The target was UPF0235 protein KN64_06720 from Sulfurovaceae, or possibly one domain of it. Its site combined an N-terminal strand and loop with a surface near the C-terminal helix. The binder was an antibody Fv.

Target sequence: MFYSIEQENVTIFIKTQPMASKNEWCGCYGASAIKVRVSAPAVEGSANKELIVFIAKSFKVPKSSVMIESGKSSKLKKVTFPLSEKFQAFVKEMNNGECV

Starting binder: VH: EVQLQESGPSLVKPSQTLSLTCSVTGDSVSLGVWSWIRKFPGNKLEYMGYINNSGKTYYHPSLKSRISITRDTSKNQYYLQLNSVTTEDTATYYCASALRLVWGAGTTVTVSS VL: DIVLTQSPATLSVTPGDSVSLSCRASQSVRSKLHWYQQKSHESPRLLIKYADELLSGIPSRFSGSGSGTDFTLSINSVETEDFGMYFCQQAYGDPSTFGGGTKLEIK

Computed backbone of the complex, before any changes:
């Protein structure tokens, strides 16, 4: 499972793939992460900023509420943001967040 | 839209188990996060715990030995069970949706012999 | 547990006054703080979520500000319907916690 929900917060584990032509959700990376293509250079600050914007837009949450909690210098990141209806719909379409 | 309604006894004797039901309409208990909160005499609020979309629970550390939160998705209900109650458990009990940030009307439970 | 300290405990005002209610956290809760109003014999009513997001249907005289440890609920030109209890809640740490409340009462 690539996510957990605690109280009002989502924690998601993301494997980033920078240098992509567009931002997109690509499905599971291993058993416990989701792969995301990021339209930004493979430079820590650039890819992280683009990832935050993409998550905020995808789940309709404020950009300031999206936090990279760990892995800022890694392609495997722990990210948090508020629970939203858009996220609930996204997870449902992604096999309820189960990685197989 | 989403509505939550608590039901259960208004009086429970010390050492017994308090059992409450939250009936939910307008949303599915299989989605989001569903909480129990209580308000003591004197207006102090305590977050008791929750059950999330996967059925995993979190309990306040001071209650962990005697609290249980469960659900029945076929009835669209979730439940509070609080064992070994004392007079200090006298409170108004609320169920709440953490996704919608909406509370039920509350039910007052008195623990008295 | 993250302690939320609300001040003042009681605020006596005349309708038309503008007021500010304080909520201070013992450690950063970022912006994950909510403000509720509770009138006698009613359930809490959410006014503001995530520090500054005014809920639909709440009068624009209510506003919220702050982040980290210091938060403010402001009421511009208090109306008679605004008297009651106000609580803050943090949703950052587990367990979630509430402030002790501020009673807004008529002078």
């Amino acid at each position: 499972m690539f996510y957990s929900i605690e109280q009002e917060n989502v924690t998601i584990f993301i494997k980033t793939q920078p240098m992509a032509s567009k931002n997109e959700w690509c499905g599971c990376y291993g058993a416990s992460a989701i792969k995301v293509r990021v339209s930004a250079p493979a430079v820590e600050g650039s890819a992280n900023k683009e990832l935050i914007v993409f998550i905020a837009k995808s789940f309709k949450v404020p950009k300031s509420s999206v936090m990279i909690e760990s892995g800022k210098s890694s392609k495997l990141k722990k990210v948090t943001f508020p629970l939203s209806e858009k996220f609930q719909a996204f997870v449902k379409e992604m096999n309820n967040g189960e990685c197989v | 839209e989403v509505q939550l309604q608590e039901s259960g006894p208004s009086l429970v004797k010390p050492s017994q188990t308090l059992s409450l039901t939250c009936s939910v309409t307008g949303d599915s208990v299989s989605l989001g996060v569903w909480s129990w909160i209580r308000k003591f005499p004197g207006n102090k609020l305590e977050y008791m715990g929750y059950i999330n979309n996967s059925g995993k629970t979190y309990y306040h550390p001071s209650l962990k030995s005697r609290i249980s939160i469960t659900r029945d998705t076929s009835k669209n209900q979730y439940y509070l069970q609080l064992n070994s109650v004392t007079t200090e458990d006298t409170a108004t009990y609320y169920c709440a949706s953490a996704l919608r940030l909406v509370w039920g009307a509350g039910t007052t439970v008195t623990v008295s012999s | 547990d993250i302690v939320l300290t609300q001040s003042p405990a009681t605020l006596s005002v005349t309708p038309g006054d503008s007021v500010s209610l304080s909520c201070r956290a013992s450690q950063s809760v970022r912006s994950k703080l909510h403000w509720y109003q509770q009138k006698s014999h009613e359930s809490p009513r959410l006014l503001i979520k995530y520090a500054d997001e005014l809920l639909s249907g709440i009068p624009s005289r209510f506003s919220g500000s702050g982040s980290g440890t210091d938060f403010t609920l402001s009421i511009n030109s208090v109306e008679t319907e605004d008297f009651g209890m106000y609580f803050c809640q943090q949703a950052y740490g587990d367990p979630s916690t509430f402030g002790g409340g501020t009673k807004l009462e008529i002078k």

All structures and outcomes here came from computation and remain unverified predictions. Numbering runs sequentially along each chain. Binder residues are labelled heavy or light, and unlabelled numbered residues are the target's.

The starting design served as the baseline. The first mutant had lysine in place of heavy Asn52 and methionine in place of light Gly93. The asparagine had hydrogen-bonded to the Ile5 backbone, and the glycine's backbone to Gln7. Here the substitutions sharply lowered predicted binding. The model could not place the mutant reliably, so neither substitution could be singled out.

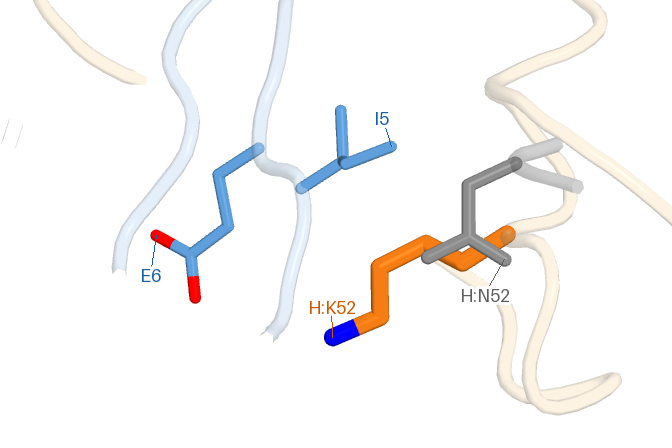
Lysine in place of heavy Asn52 near Ile5 and Glu6, with the old side chain gray, the new one orange and target residues blue. Dashes in these pictures mark polar contacts in a single prediction; only those that persist from model to model count as bonds in the text.

Next came serine in place of heavy Lys56, proline in place of heavy Ala98, and arginine in place of both light Lys32 and light Asp94. The heavy lysine had lacked a steady partner and the alanine had grazed Gln7 and Glu8, while the light residues had hydrogen-bonded to Asn9 and Gln7, respectively. With these substitutions, the binder was expected to bind far better, and this became the baseline.

The pose shifted. Light Arg32 formed a salt bridge with Glu8 and light Arg94 with Glu6, heavy Pro98 met Gln88, and heavy Asp27 paired with Lys92. The serine stayed free. Positive charge probably suited the acidic N-terminal stretch, though no substitution was tested alone.

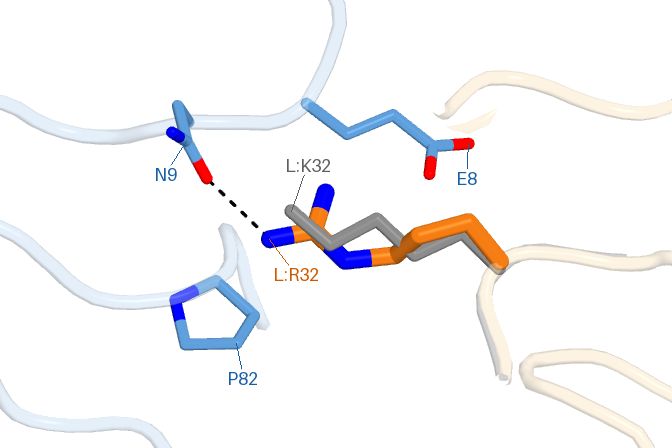
Arginine in place of light Lys32 near Glu8, Asn9 and Pro82, with the old binder laid onto the new pose.

Phenylalanine in place of heavy Gly32 was paired with valine in place of light Ala91. The glycine had brushed Tyr3, Ile5 and Gln88; the alanine had lain against Gln7 and Glu8. The pair made the binder bind better in the model, and both were kept. The ring packed against Ile5, Gln88, Val91 and Lys92, plausibly filling space between strand and helix. The valine preserved a backbone hydrogen bond to Gln7, although light Arg32 lost its salt bridge.

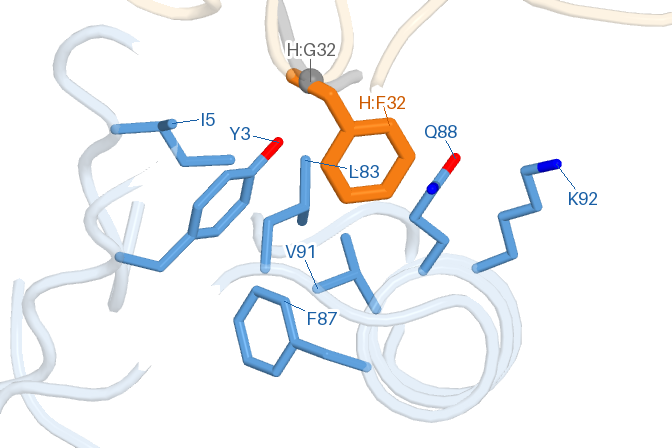
Phenylalanine in place of heavy Gly32 among Ile5, Gln88, Val91 and Lys92.

Another mutant had phenylalanine in place of heavy Asp27, the partner of Lys92, and isoleucine in place of light Gly93, whose backbone bonded to Gln7. The change seemed to hurt predicted binding. The ring rested on Gln88 and Lys92, and the isoleucine made no lasting contact. The packing apparently could not repay the lost polar bonds.

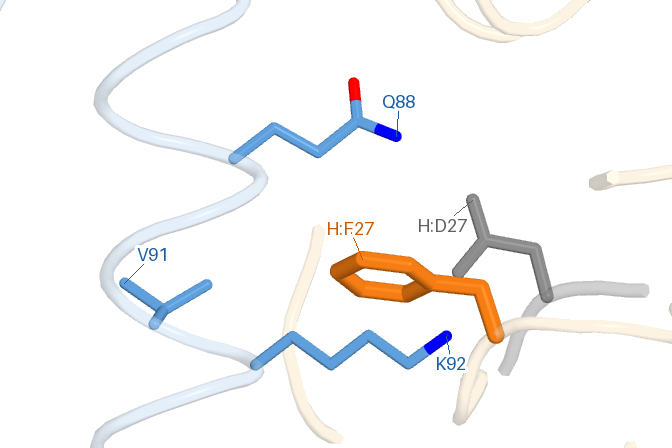
Phenylalanine in place of heavy Asp27 beside Gln88 and Lys92.

Arginine in place of heavy Tyr50 came with valine in place of light Leu55. The tyrosine had packed and hydrogen-bonded against Glu6 and Gln7; the leucine had grazed Glu85. In their presence, modelled binding appeared greatly diminished. The arginine paired with Glu6 but left Gln7, the valine lost touch, and light-chain contacts with Glu8 thinned. A salt bridge was probably a poor substitute for the ring's fit.

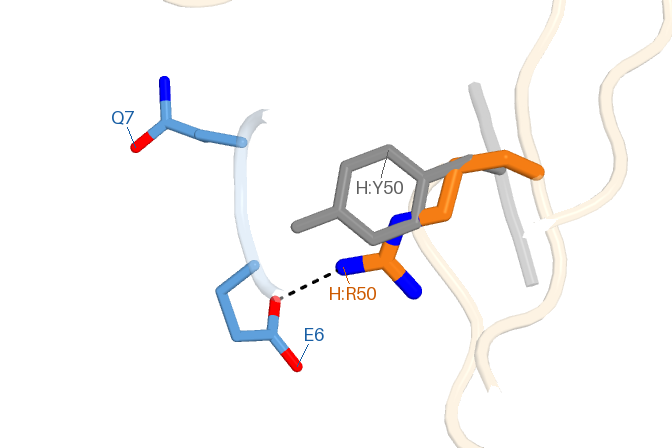
Arginine in place of heavy Tyr50 near Glu6 and Gln7.

Tryptophan in place of heavy Leu31 and leucine in place of heavy Phe32 altered neighbours that both touched Val91. This mutant showed a large loss in predicted affinity. The tryptophan lay on Lys92 and Asn96, while the new leucine leaned toward Tyr3 and Phe87. Both had left Val91, suggesting a poorer fit to the helix.

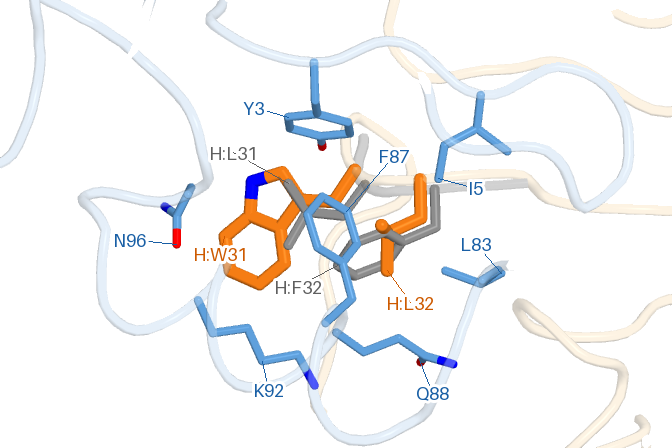
Tryptophan in place of heavy Leu31 and leucine in place of heavy Phe32, near Tyr3, Phe87, Lys92 and Asn96.

The next mutant carried tyrosine in place of both heavy Leu31 and heavy Asn53, histidine in place of light Tyr50, and isoleucine in place of light Arg94. The old residues had engaged Val91, Tyr3, Glu8 and Glu6, respectively. Here computed binding fell steeply. Heavy Tyr31 lay on Lys92 and Asn96, and heavy Tyr53 spread along the strand. The histidine lost the hydrogen bonds to Glu8 and Leu83, and the isoleucine could not form the Glu6 salt bridge. These losses may have outweighed the added packing.

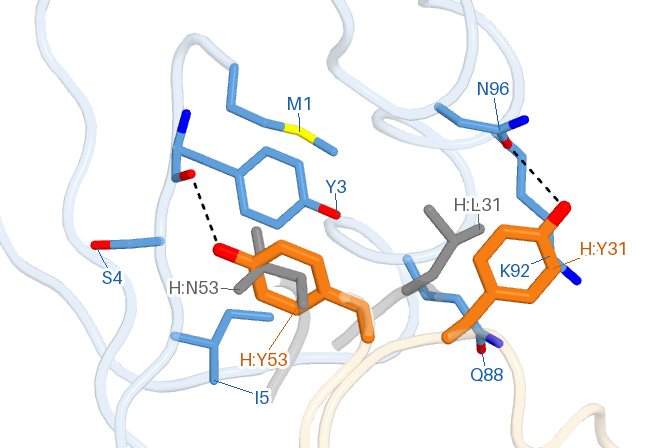
Tyrosine in place of heavy Asn53 and heavy Leu31, near Tyr3, Ile5, Lys92 and Asn96.

Alanine in place of heavy Ser30, which had no steady partner, accompanied leucine in place of heavy Val33, which touched Ile5. With both, the binder was predicted to bind about equally well, and the baseline stood. The alanine grazed Met1 and the leucine reached Glu6 and Gln7, but heavy Phe32 left Ile5, so gains and losses perhaps cancelled.

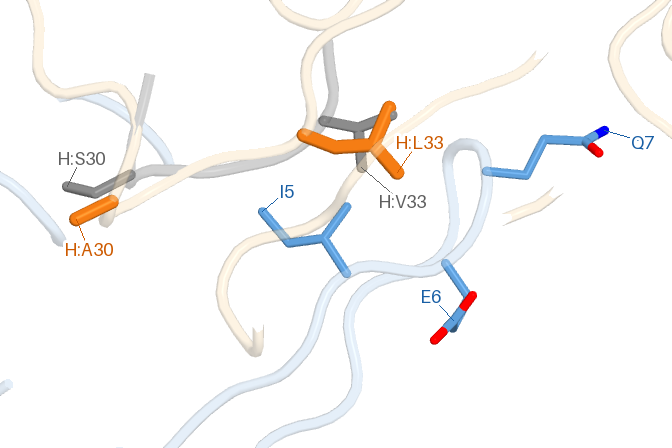
Leucine in place of heavy Val33 and alanine in place of heavy Ser30, with Ile5, Glu6 and Gln7.

Aspartate in place of heavy Ser28 and leucine in place of heavy Ser54 changed residues without stable target contacts. They made the binder bind better in the model and joined the baseline. The leucine covered Met1 and Ser4, while the aspartate only brushed Asn95. Heavy Leu31 gained Tyr3, Asn95 and Val100, although heavy Phe32 left Ile5. Wider nonpolar packing was a plausible cause.

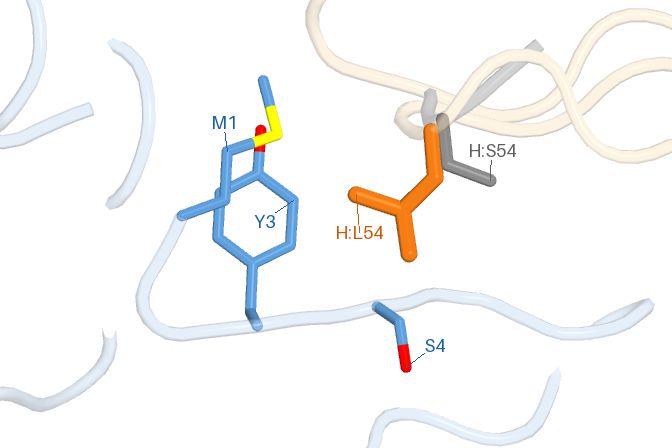
Leucine in place of heavy Ser54 beside Met1, Tyr3 and Ser4.

Phenylalanine in place of heavy Leu31 was then combined with isoleucine in place of heavy Leu99. The former leucine had packed against Val91, Asn95 and Val100, the latter against Glu8, Leu83 and Ser84. The change seemed to hurt predicted binding badly. The ring touched only Asn96 and the isoleucine only Leu83. Every aromatic tried at heavy position 31 had missed Val91, suggesting that rings fitted poorly there, though each had come with other substitutions.

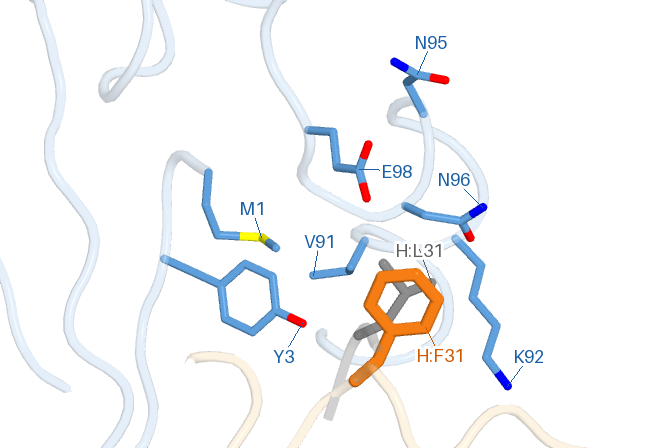
Phenylalanine in place of heavy Leu31 near Val91, Asn95 and Asn96.

Glycine in place of heavy Arg100, which paired with Glu8, came with phenylalanine in place of light Tyr92, which skimmed Gln7. In their presence, modelled binding appeared essentially unaffected, and neither was kept. The salt bridge vanished and the phenylalanine still skimmed Gln7. The bridge seemed dispensable, perhaps because light His34 and light Tyr50 also bonded to Glu8.

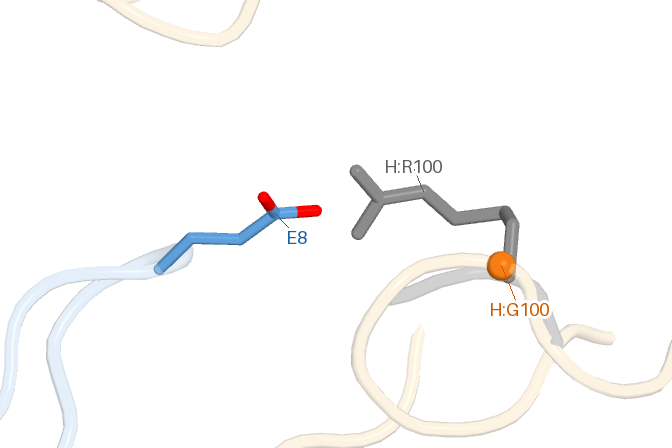
Glycine in place of heavy Arg100 near Glu8.

Glutamate in place of heavy Leu101, which rested on Glu85, was tried with glutamine in place of light Gly93, the Gln7 partner. The mutant showed a loss in predicted affinity. The glutamate sat near Glu85, where like charges probably repelled, and the backbone bond to Gln7 disappeared.

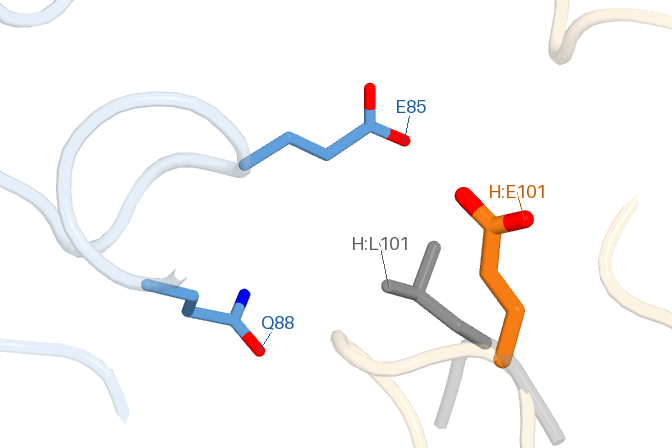
Glutamate in place of heavy Leu101 near Glu85 and Gln88.

A broader mutant had histidine in place of heavy Asn53, phenylalanine in place of heavy Leu99, lysine in place of heavy Arg100 and aspartate in place of light Gly93. The old contacts had included the Tyr3 and Ile5 backbones, Ser84, Glu8 and Gln7, respectively. Here computed binding dropped sharply. The lysine kept the Glu8 bridge, but the histidine lost the Ile5 hydrogen bond, the phenylalanine left Ser84 and the aspartate merely grazed Gln7. Heavy Leu31 also slipped off Val91, so the harm may have been cumulative.

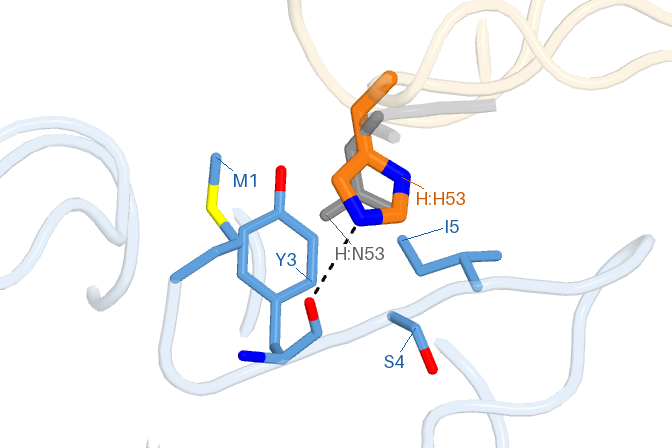
Histidine in place of heavy Asn53 along Met1, Tyr3, Ser4 and Ile5.

Arginine in place of heavy Asp27, still paired with Lys92, was joined by threonine in place of heavy Ser56, which brushed Glu6. With these, the binder was expected to bind worse. The threonine's contact was unchanged, while the arginine hydrogen-bonded to Gln88 instead. Reversing the charge beside Lys92 was the likelier cause.

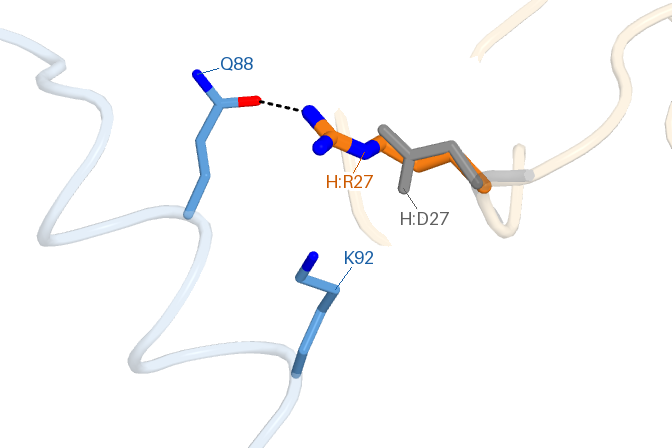
Arginine in place of heavy Asp27 near Gln88 and Lys92.

Glutamate in place of heavy Asp27 and serine in place of heavy Tyr50 altered the contacts with Lys92 and with Glu6 and Gln7. The pair made the binder bind worse in the model. The glutamate preserved the salt bridge, but the serine reached nothing, and light-chain contacts with Gln7 and Glu8 were lost. As with arginine at heavy position 50, the missing ring probably loosened the hold on this loop.

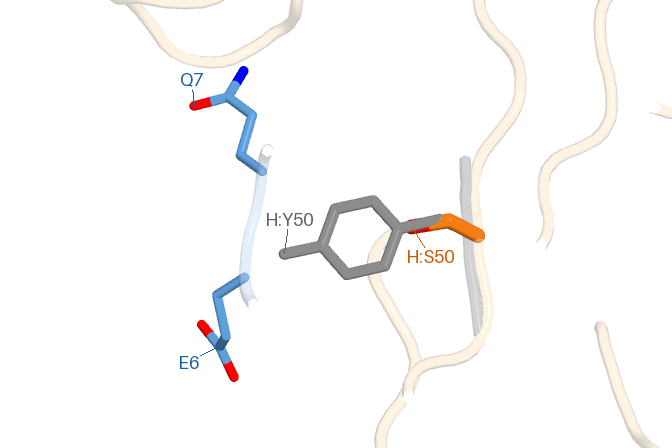
Serine in place of heavy Tyr50 near Glu6 and Gln7.

The best design overall carried heavy Asp28, Phe32, Leu54, Ser56 and Pro98 in the heavy chain, together with light Arg32, light Val91 and light Arg94. It was predicted to bind far better than the start, with a confidently modelled interface.

Final binder: VH: EVQLQESGPSLVKPSQTLSLTCSVTGDDVSLFVWSWIRKFPGNKLEYMGYINNLGSTYYHPSLKSRISITRDTSKNQYYLQLNSVTTEDTATYYCASPLRLVWGAGTTVTVSS VL: DIVLTQSPATLSVTPGDSVSLSCRASQSVRSRLHWYQQKSHESPRLLIKYADELLSGIPSRFSGSGSGTDFTLSINSVETEDFGMYFCQQVYGRPSTFGGGTKLEIK

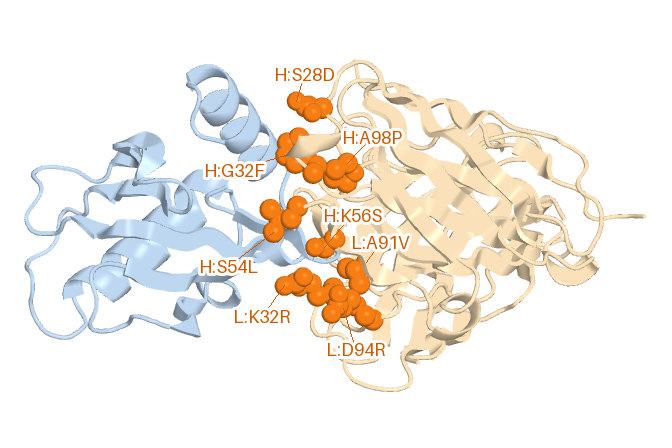
The final complex, with the target pale blue, the binder pale orange and side chains that differ from the start as orange spheres.

The predictions favored a largely polar grip on Glu6 through Asn9: tyrosine at position 50 of both chains, arginine at light positions 32 and 94, and glycine at light position 93. Heavy Asn52 and heavy Asn53 bonded to the strand's backbone. Around these, the model preferred nonpolar packing by heavy Leu31 and heavy Phe32 on the helix, heavy Leu54 on Met1, heavy Leu99 on Leu83 and heavy Leu101 on Glu85, with an acid at heavy position 27 facing Lys92.

The predictions disfavored aromatics at heavy position 31, loss of heavy Tyr50, any tested side chain at light position 93, and like charges beside Glu85 or Lys92. Because substitutions always came in groups, these preferences remained inferences.